# Nanobody design against a Methylococcaceae DUF6794 domain-containing protein

Target, the DUF6794 protein or one domain of it: MKTQGLAPQLAGLQPPTTVSAAVEQLCLILSDADKLALAAKSEDQLVDYHLSLGLAIRNAWLYTPENQLLQDCGVRHPDDASAVIIHALWKNL

Starting nanobody (both chains numbered sequentially): EVQLVESGGGLVQAGGSLRLSCAASGSNFSTSGVGWYRQAPGKQRVVVASISSGGSTGYSNSVKGRFTISRDNAKNTVYLQMNSLKPEDTAVYYCWLIGEHFHTYWGQGTQVTVSS

In silico complex, binder last:
């Protein structure tokens, strides 16, 4: 039995093209415990997810040229886009 | 200590049906996202279906309308009902579970072979 991050599970569904669709897919996949832990964070703590959830989001959805999801986030770089998506998820929880 | 055991695979003619089961142990199944992915020889794995702890479902375009994912939390089991099977559905099917700290787990897989 092996463990690994979320990216393969995220990449296998229909890739989201909007921030709201990305949030919906994350809510579908994440455990209740991880959603609860994220909901308990303050806004300035969301950066703590950059190398965990953020990395999975980037690897699954954001490293393609002319990326529609990246455009919907309104930023130029996948690092900033994953932060936009995590912030949106946090507000929705 | 999380263990996932798939069953229900086999050989079936195109147009036929199979139901896959995946029994989970050593986890908080009822609070976890679970689903199925498949991998055909020489191809990348692709996620087929997901179901949240609350019962919300998602499907890839290639199976939407033909496959149905469901869960039975009392039995710690996730199911994949596969109808209208096509040769393109031939693959090893693995269930997966998303636990705490973004950890993922998967089983050893069950072979599905769809003949024309």
């Amino acid at each position: 039995m092996k463990t690994q991050g979320l990216a393969p599970q995220l990449a296998g569904l229909q890739p989201p093209t909007t921030v709201s669709a990305a949030v919906e897919q994350l809510c579908l996949i994440l455990s209740d415990a991880d959603k609860l832990a994220l909901a308990a964070k303050s806004e300035d703590q969301l950066v703590d997810y950059h190398l965990s959830l953020g990395l999975a989001i980037r690897n699954a959805w954001l490293y393609t040229p002319e990326n529609q999801l990246l455009q919907d986030c309104g930023v130029r770089h996948p690092d900033d886009a994953s932060a936009v998506i995590i912030h949106a998820l946090w507000k929705n929880l | 200590e999380v263990q996932l055991v798939e069953s229900g695979g086999g050989l079936v003619q195109a147009g036929g049906s199979l139901r896959l089961s995946c029994a989970a142990s050593g986890s908080n199944f009822s609070t976890s996202g679970v689903g199925w992915y498949r991998q055909a020889p020489g191809k990348q794995r692709v996620v087929v279906a997901s179901i949240s702890s609350g019962g919300s479902t998602g499907y890839s375009n290639s199976v939407k309308g033909r496959f149905t994912i469901s869960r039975d939390n009392a039995k710690n089991t996730v199911y994949l009902q596969m109808n209208s099977l096509k040769p393109e559905d031939t693959a090893v099917y693995y269930c997966w579970l998303i636990g705490e700290h973004f950890h993922t787990y998967w089983g050893q897989g069950t072979q599905v072979t769809v003949s024309s």

All structures and outcomes here are computed predictions, and none has been tested experimentally.

Candidate 1. S56E is predicted to be harmful. In CDR2, S56 only grazes target L28, yet with glutamate there the complex has no reliable placement. A longer, charged side chain may be a poor neighbour for this leucine. The starting design remains the parent sequence.

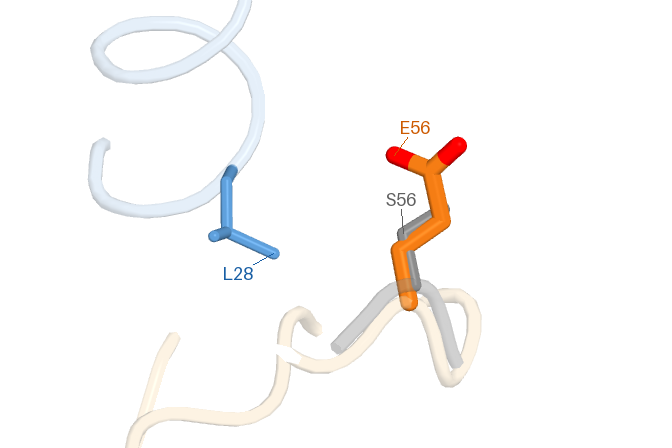
S56E beside target L28, with the old side chain gray, the new one orange and target residues blue. These views use one predicted model apiece and draw its polar contacts as dashes; the text goes by what most predictions agree on, which may be fewer bonds.

Candidate 2. S32T+F102Y is expected to reduce affinity sharply and is dropped. S32 in CDR1 only brushes target S31, whereas F102 in CDR3 sits among target L6, L30, D34, Y49, S52 and L53. The variant has no dependable binding mode. Tyrosine's hydroxyl may not fit this leucine-rich pocket, though the two substitutions cannot be separated.

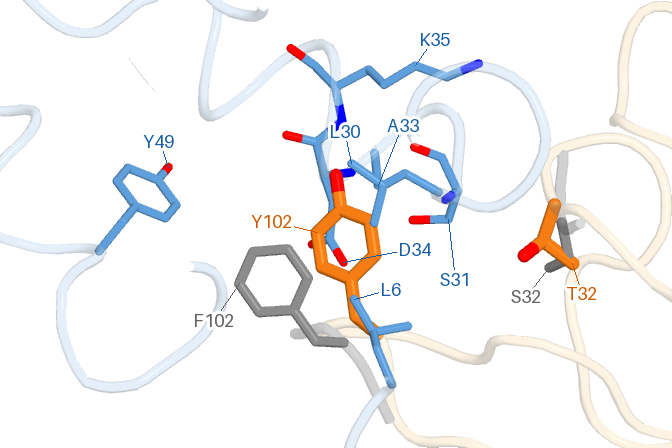
S32T+F102Y laid onto the parent's pose, near target L6, L30, S31, D34 and Y49.

Candidate 3. S50G+T104H is predicted to be very harmful and is not kept. In the parent, S50 in CDR2 rests against target L28, while T104 in CDR3 touches target L6 and Q9 and hydrogen-bonds to the Q4 backbone. Glycine removes one side chain and histidine enlarges the other, and either could explain why no convincing complex emerges.

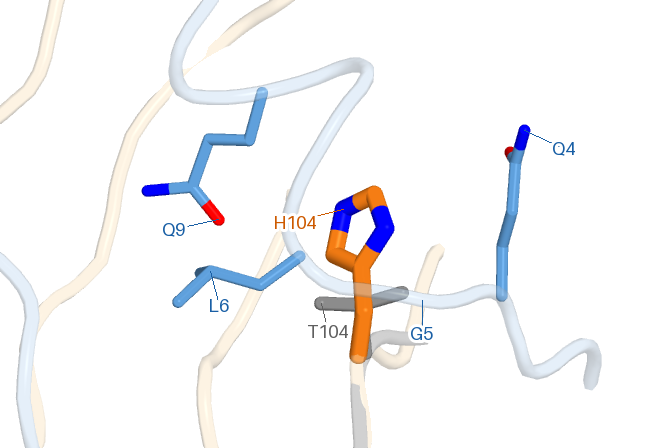
T104H with target Q4, G5, L6 and Q9.

Candidate 4. T104L is expected to enhance affinity and gives the new parent sequence. Leucine keeps the contact with target Q9 but gives up L6 and the hydrogen bond to Q4, and binder W106 loses target K2. The contacts alone do not explain the gain, although a nonpolar side chain may be easier to bury against Q9.

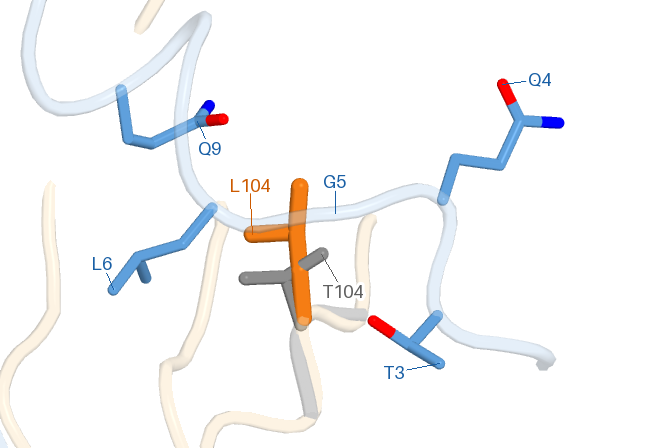
T104L with target T3, Q4, G5, L6 and Q9.

Candidate 5. L104D is predicted to be harmful, so leucine stays. Where leucine simply lies against target Q9, aspartate hydrogen-bonds to Q9 and the backbone of Q4 and G5, and packs against all three. These bonds may not repay the cost of taking a charged group out of water.

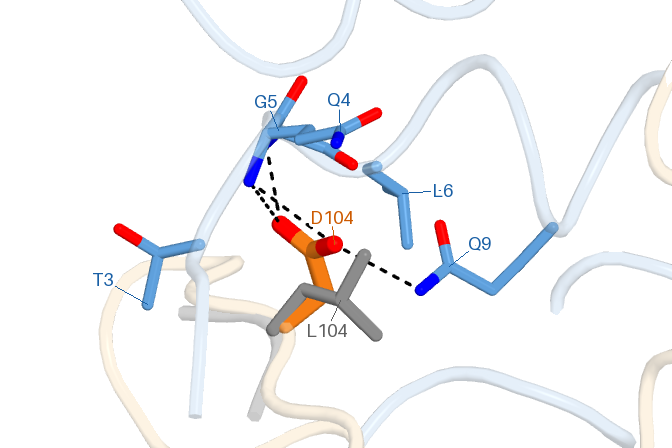
L104D with target T3, Q4, G5, L6 and Q9.

Candidate 6. S50A+I98V is predicted to be helpful, and both substitutions are carried forward. Alanine keeps serine's contact with target L28 without the hydroxyl, which may suit a hydrophobic neighbour. In CDR3, I98 touches target L6, Q9 and I29, while the shorter valine retains only L6. Neither substitution can be credited individually.

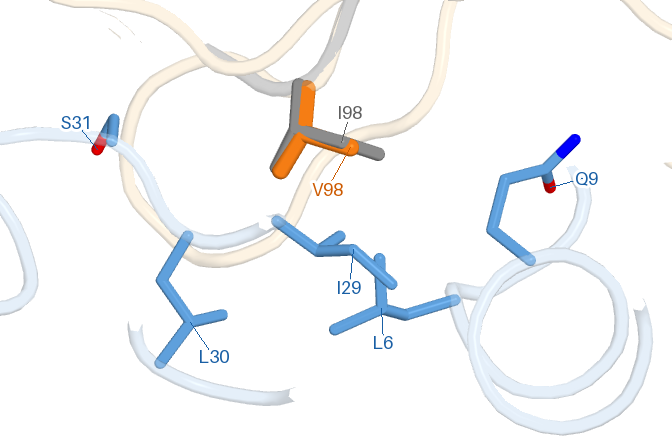
I98V with target L6, Q9, I29, L30 and S31.

Candidate 7. With Y59V+L104Y, a large drop in affinity is expected, and the parent stands. Y59 in CDR2 lightly touches target L13, and L104 rests on target Q9. The variant cannot be placed with confidence. A ring at 104 may be too bulky, but losing the ring at 59 could also be responsible.

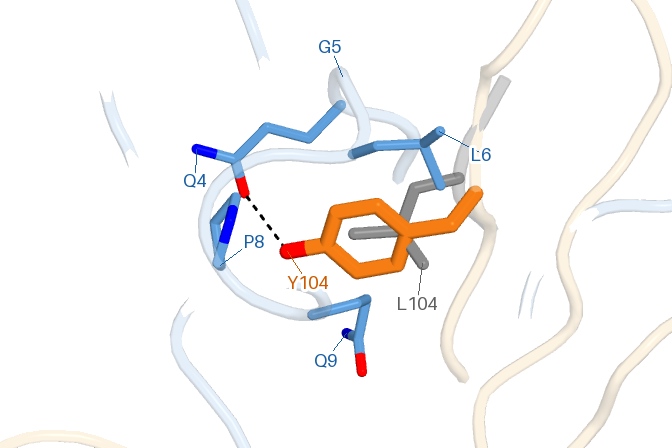
L104Y with target Q4, G5, L6, P8 and Q9.

Candidate 8. S56H+F102N is predicted to be very harmful, leaving no credible complex, and is set aside. Histidine adds bulk near target L28, and asparagine replaces the ring between target L6, L30, Y49 and L53. A small polar amide would probably fill that pocket poorly, though its share of the loss is unknown.

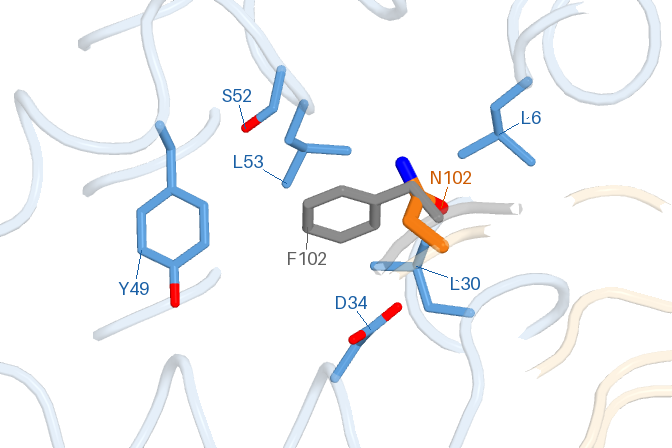
F102N laid onto the parent's pose, among target L6, L30, D34, Y49, S52 and L53.

Candidate 9. H103F is expected to enhance affinity and joins the parent sequence. Histidine at this CDR3 position packs against target T3, while phenylalanine spans K2, T3 and Q4. Neighbouring F102 also gains a backbone-to-backbone hydrogen bond with target G5. The larger, nonpolar ring appears to seat the loop better along the target's N-terminal strand.

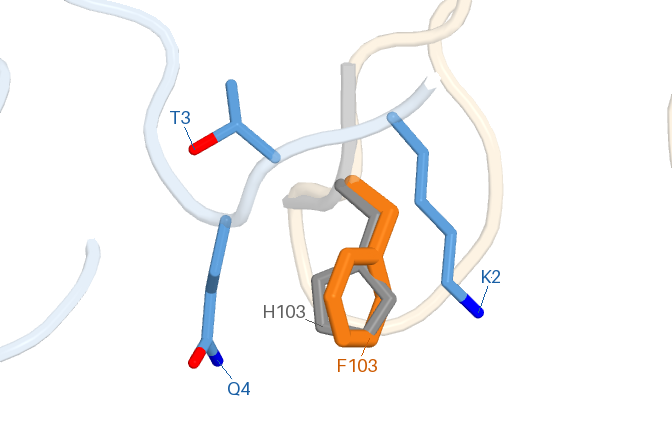
H103F along target K2, T3 and Q4.

Candidate 10. For S32N+S56Y, the prediction is a much lower affinity, and neither substitution is kept. Before and after, binder position 32 only skims target S31 and position 56 only skims target L28. The larger side chains gain no real packing, but the contacts do not explain so large a loss.

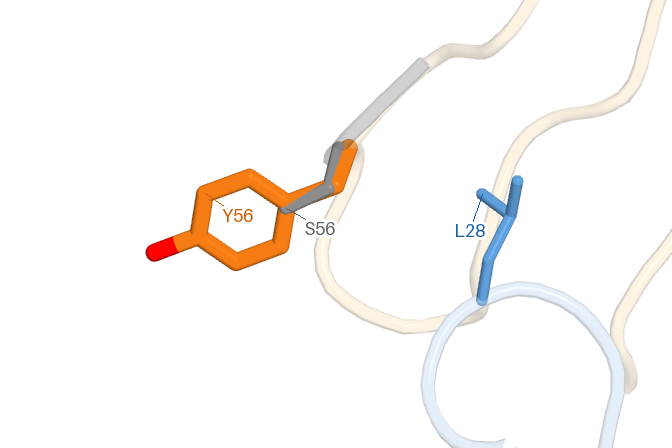
S56Y beside target L28.

Candidate 11. N28T is predicted to be harmless, with no clear benefit, so the parent is unchanged. Neither asparagine nor threonine at this CDR1 position makes a lasting contact with the target, which fits the neutral outcome.

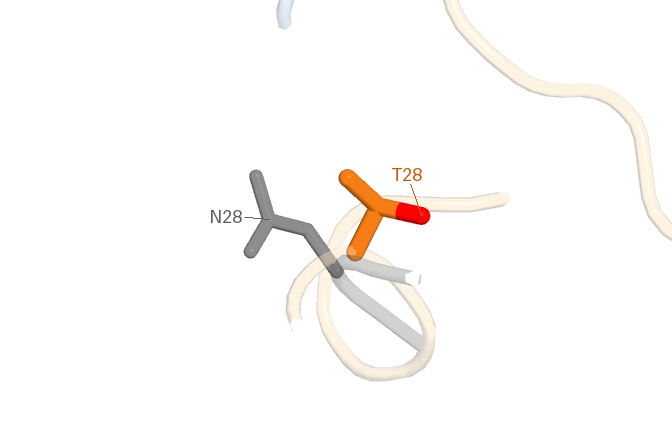
N28T, with no target residue close enough to be drawn.

Candidate 12. Y59N is expected to reduce affinity, so tyrosine is retained. Both side chains make only glancing contact with target L13. Elsewhere, binder L104 gains target T3 and framework R45 loses target P8. The tyrosine may support the surrounding nanobody surface more than it grips the target.

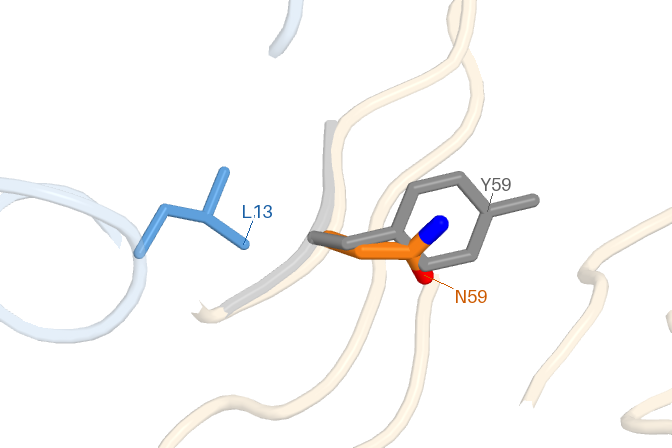
Y59N beside target L13.

Candidate 13. N28T+G58Y is predicted to be helpful and becomes the parent sequence. Position 28 still has no stable contact. In CDR2, G58 hardly reaches target L28, but tyrosine packs against both L13 and L28 and hydrogen-bonds to the Q14 backbone. Binder R45 gains a hydrogen bond to target Q9, and binder V47 a backbone one to G12. Binder V98 now reaches target L30, while A50 loses L28. Since N28T alone is neutral, the gain probably comes from the tyrosine covering the two leucines.

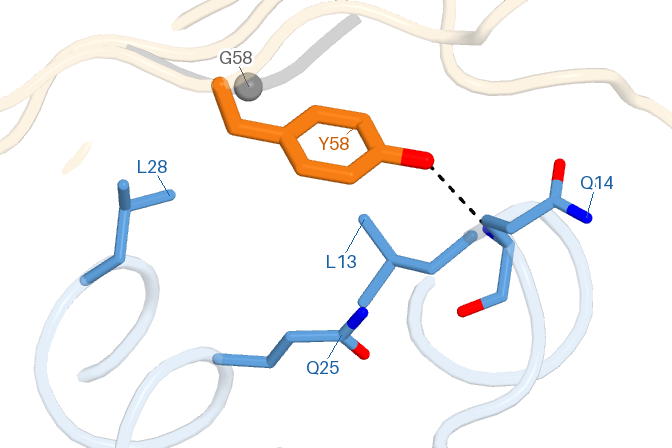
G58Y with target L13, Q14, Q25 and L28.

Candidate 14. F103E is expected to reduce affinity greatly and is discarded. Phenylalanine covers target K2, T3 and Q4, whereas glutamate scarcely meets K2 despite their opposite charges. The backbone hydrogen bonds from binder H101 to target Q4 and from F102 to G5 disappear, as does V98's contact with target L30. The ring seems to hold this stretch of CDR3 in place.

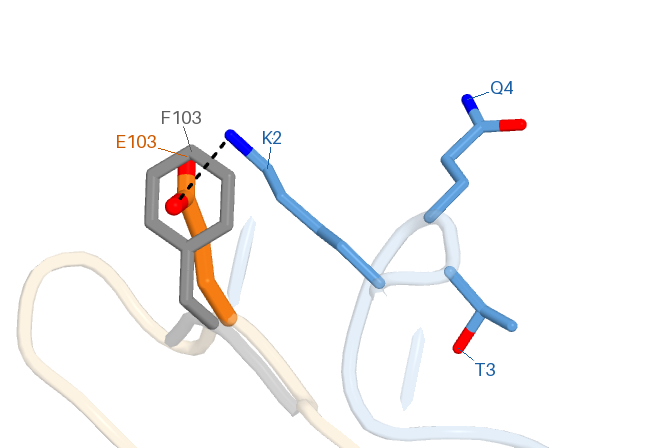
F103E along target K2, T3 and Q4.

Candidate 15. G99K+F102H is predicted to be very harmful, and the parent stays. G99 in CDR3 hydrogen-bonds through its backbone to target S31, and F102 fills the pocket by target L6, L30 and L53. The variant finds no reliable position. Lysine could crowd the loop and histidine could be too polar, but this pair cannot distinguish the two effects.

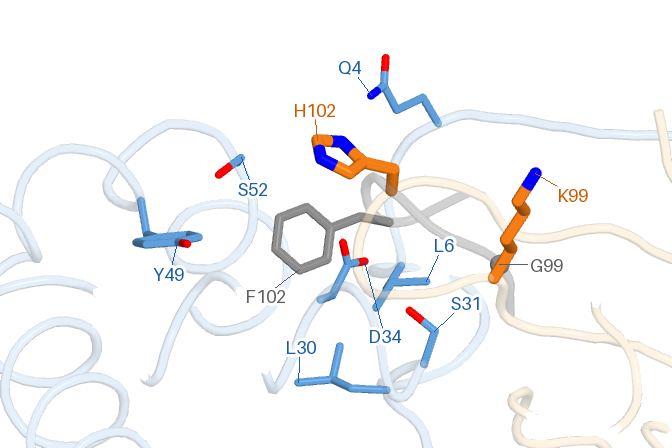
G99K+F102H laid onto the parent's pose, near target L6, L30, S31, D34 and Y49.

Candidate 16. A steep fall in affinity is expected from G99P, which yields no trustworthy complex and is not adopted. Proline lacks a backbone NH and restricts the loop's shape, so it may be incompatible with the close approach that lets glycine hydrogen-bond to target S31.

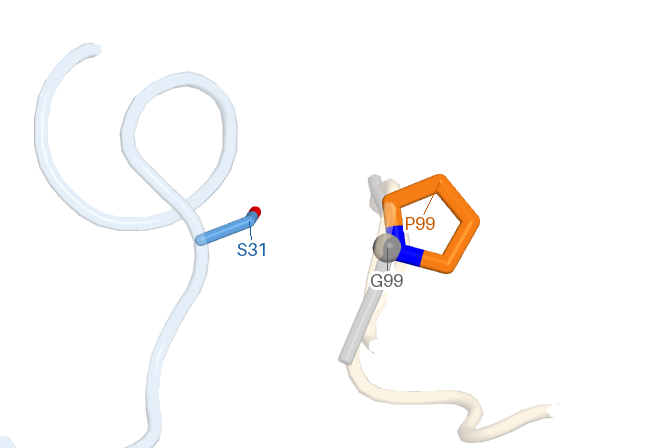
G99P beside target S31.

Candidate 17. F102H alone is predicted to be very harmful, so phenylalanine stays. F102 packs against target L6, L30, D34, Y49, S52 and L53, with backbone hydrogen bonds to G5 and D34. With histidine, no dependable binding mode remains. This substitution could account for candidate 15 by itself, and it suggests that the pocket needs a nonpolar ring.

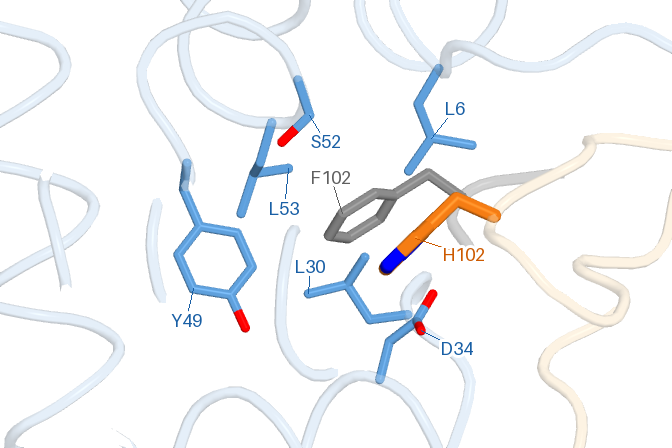
F102H laid onto the parent's pose, among target L6, L30, D34, Y49, S52 and L53.

The best design is candidate 13, which carries N28T+S50A+G58Y+I98V+H103F+T104L. Its interface is modelled with confidence, and it is predicted to bind far better than the starting nanobody.

Final sequence: EVQLVESGGGLVQAGGSLRLSCAASGSTFSTSGVGWYRQAPGKQRVVVAAISSGGSTYYSNSVKGRFTISRDNAKNTVYLQMNSLKPEDTAVYYCWLVGEHFFLYWGQGTQVTVSS

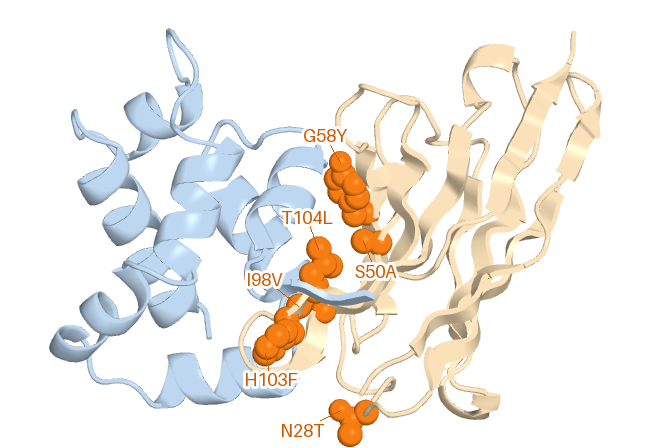
The final complex, with the target pale blue, the binder pale orange and side chains that differ from the start as orange spheres.

The predictions favor a binder that grips this target mainly through CDR3. F102 fills the pocket lined by target L6, L30, Y49 and L53, F103 lies along target K2 to Q4, and L104 rests on target Q9. Glycine is favored at binder position 99, beside target S31. Backbone hydrogen bonds from H101, F102, L104 and W106 tie the nanobody to the target's N-terminal residues.

In CDR2, the predictions favor tyrosine at 58 to cover target L13 and L28, with S56 and Y59 retained. A50 and V98 are supported only as a pair. Binder T31 and S53 hydrogen-bond to target D32, and framework R45 and V47 hold the helix around target Q9, though none of these is varied here.

The predictions argue against a more polar side chain at binder position 102, an acidic one at 56, 103 or 104, and proline at 99. Larger residues at 32 and 56 also fare badly wherever they appear, though mostly in pairs. Overall, well-fitted nonpolar and aromatic side chains are favored over added charge, even when that charge brings more hydrogen bonds.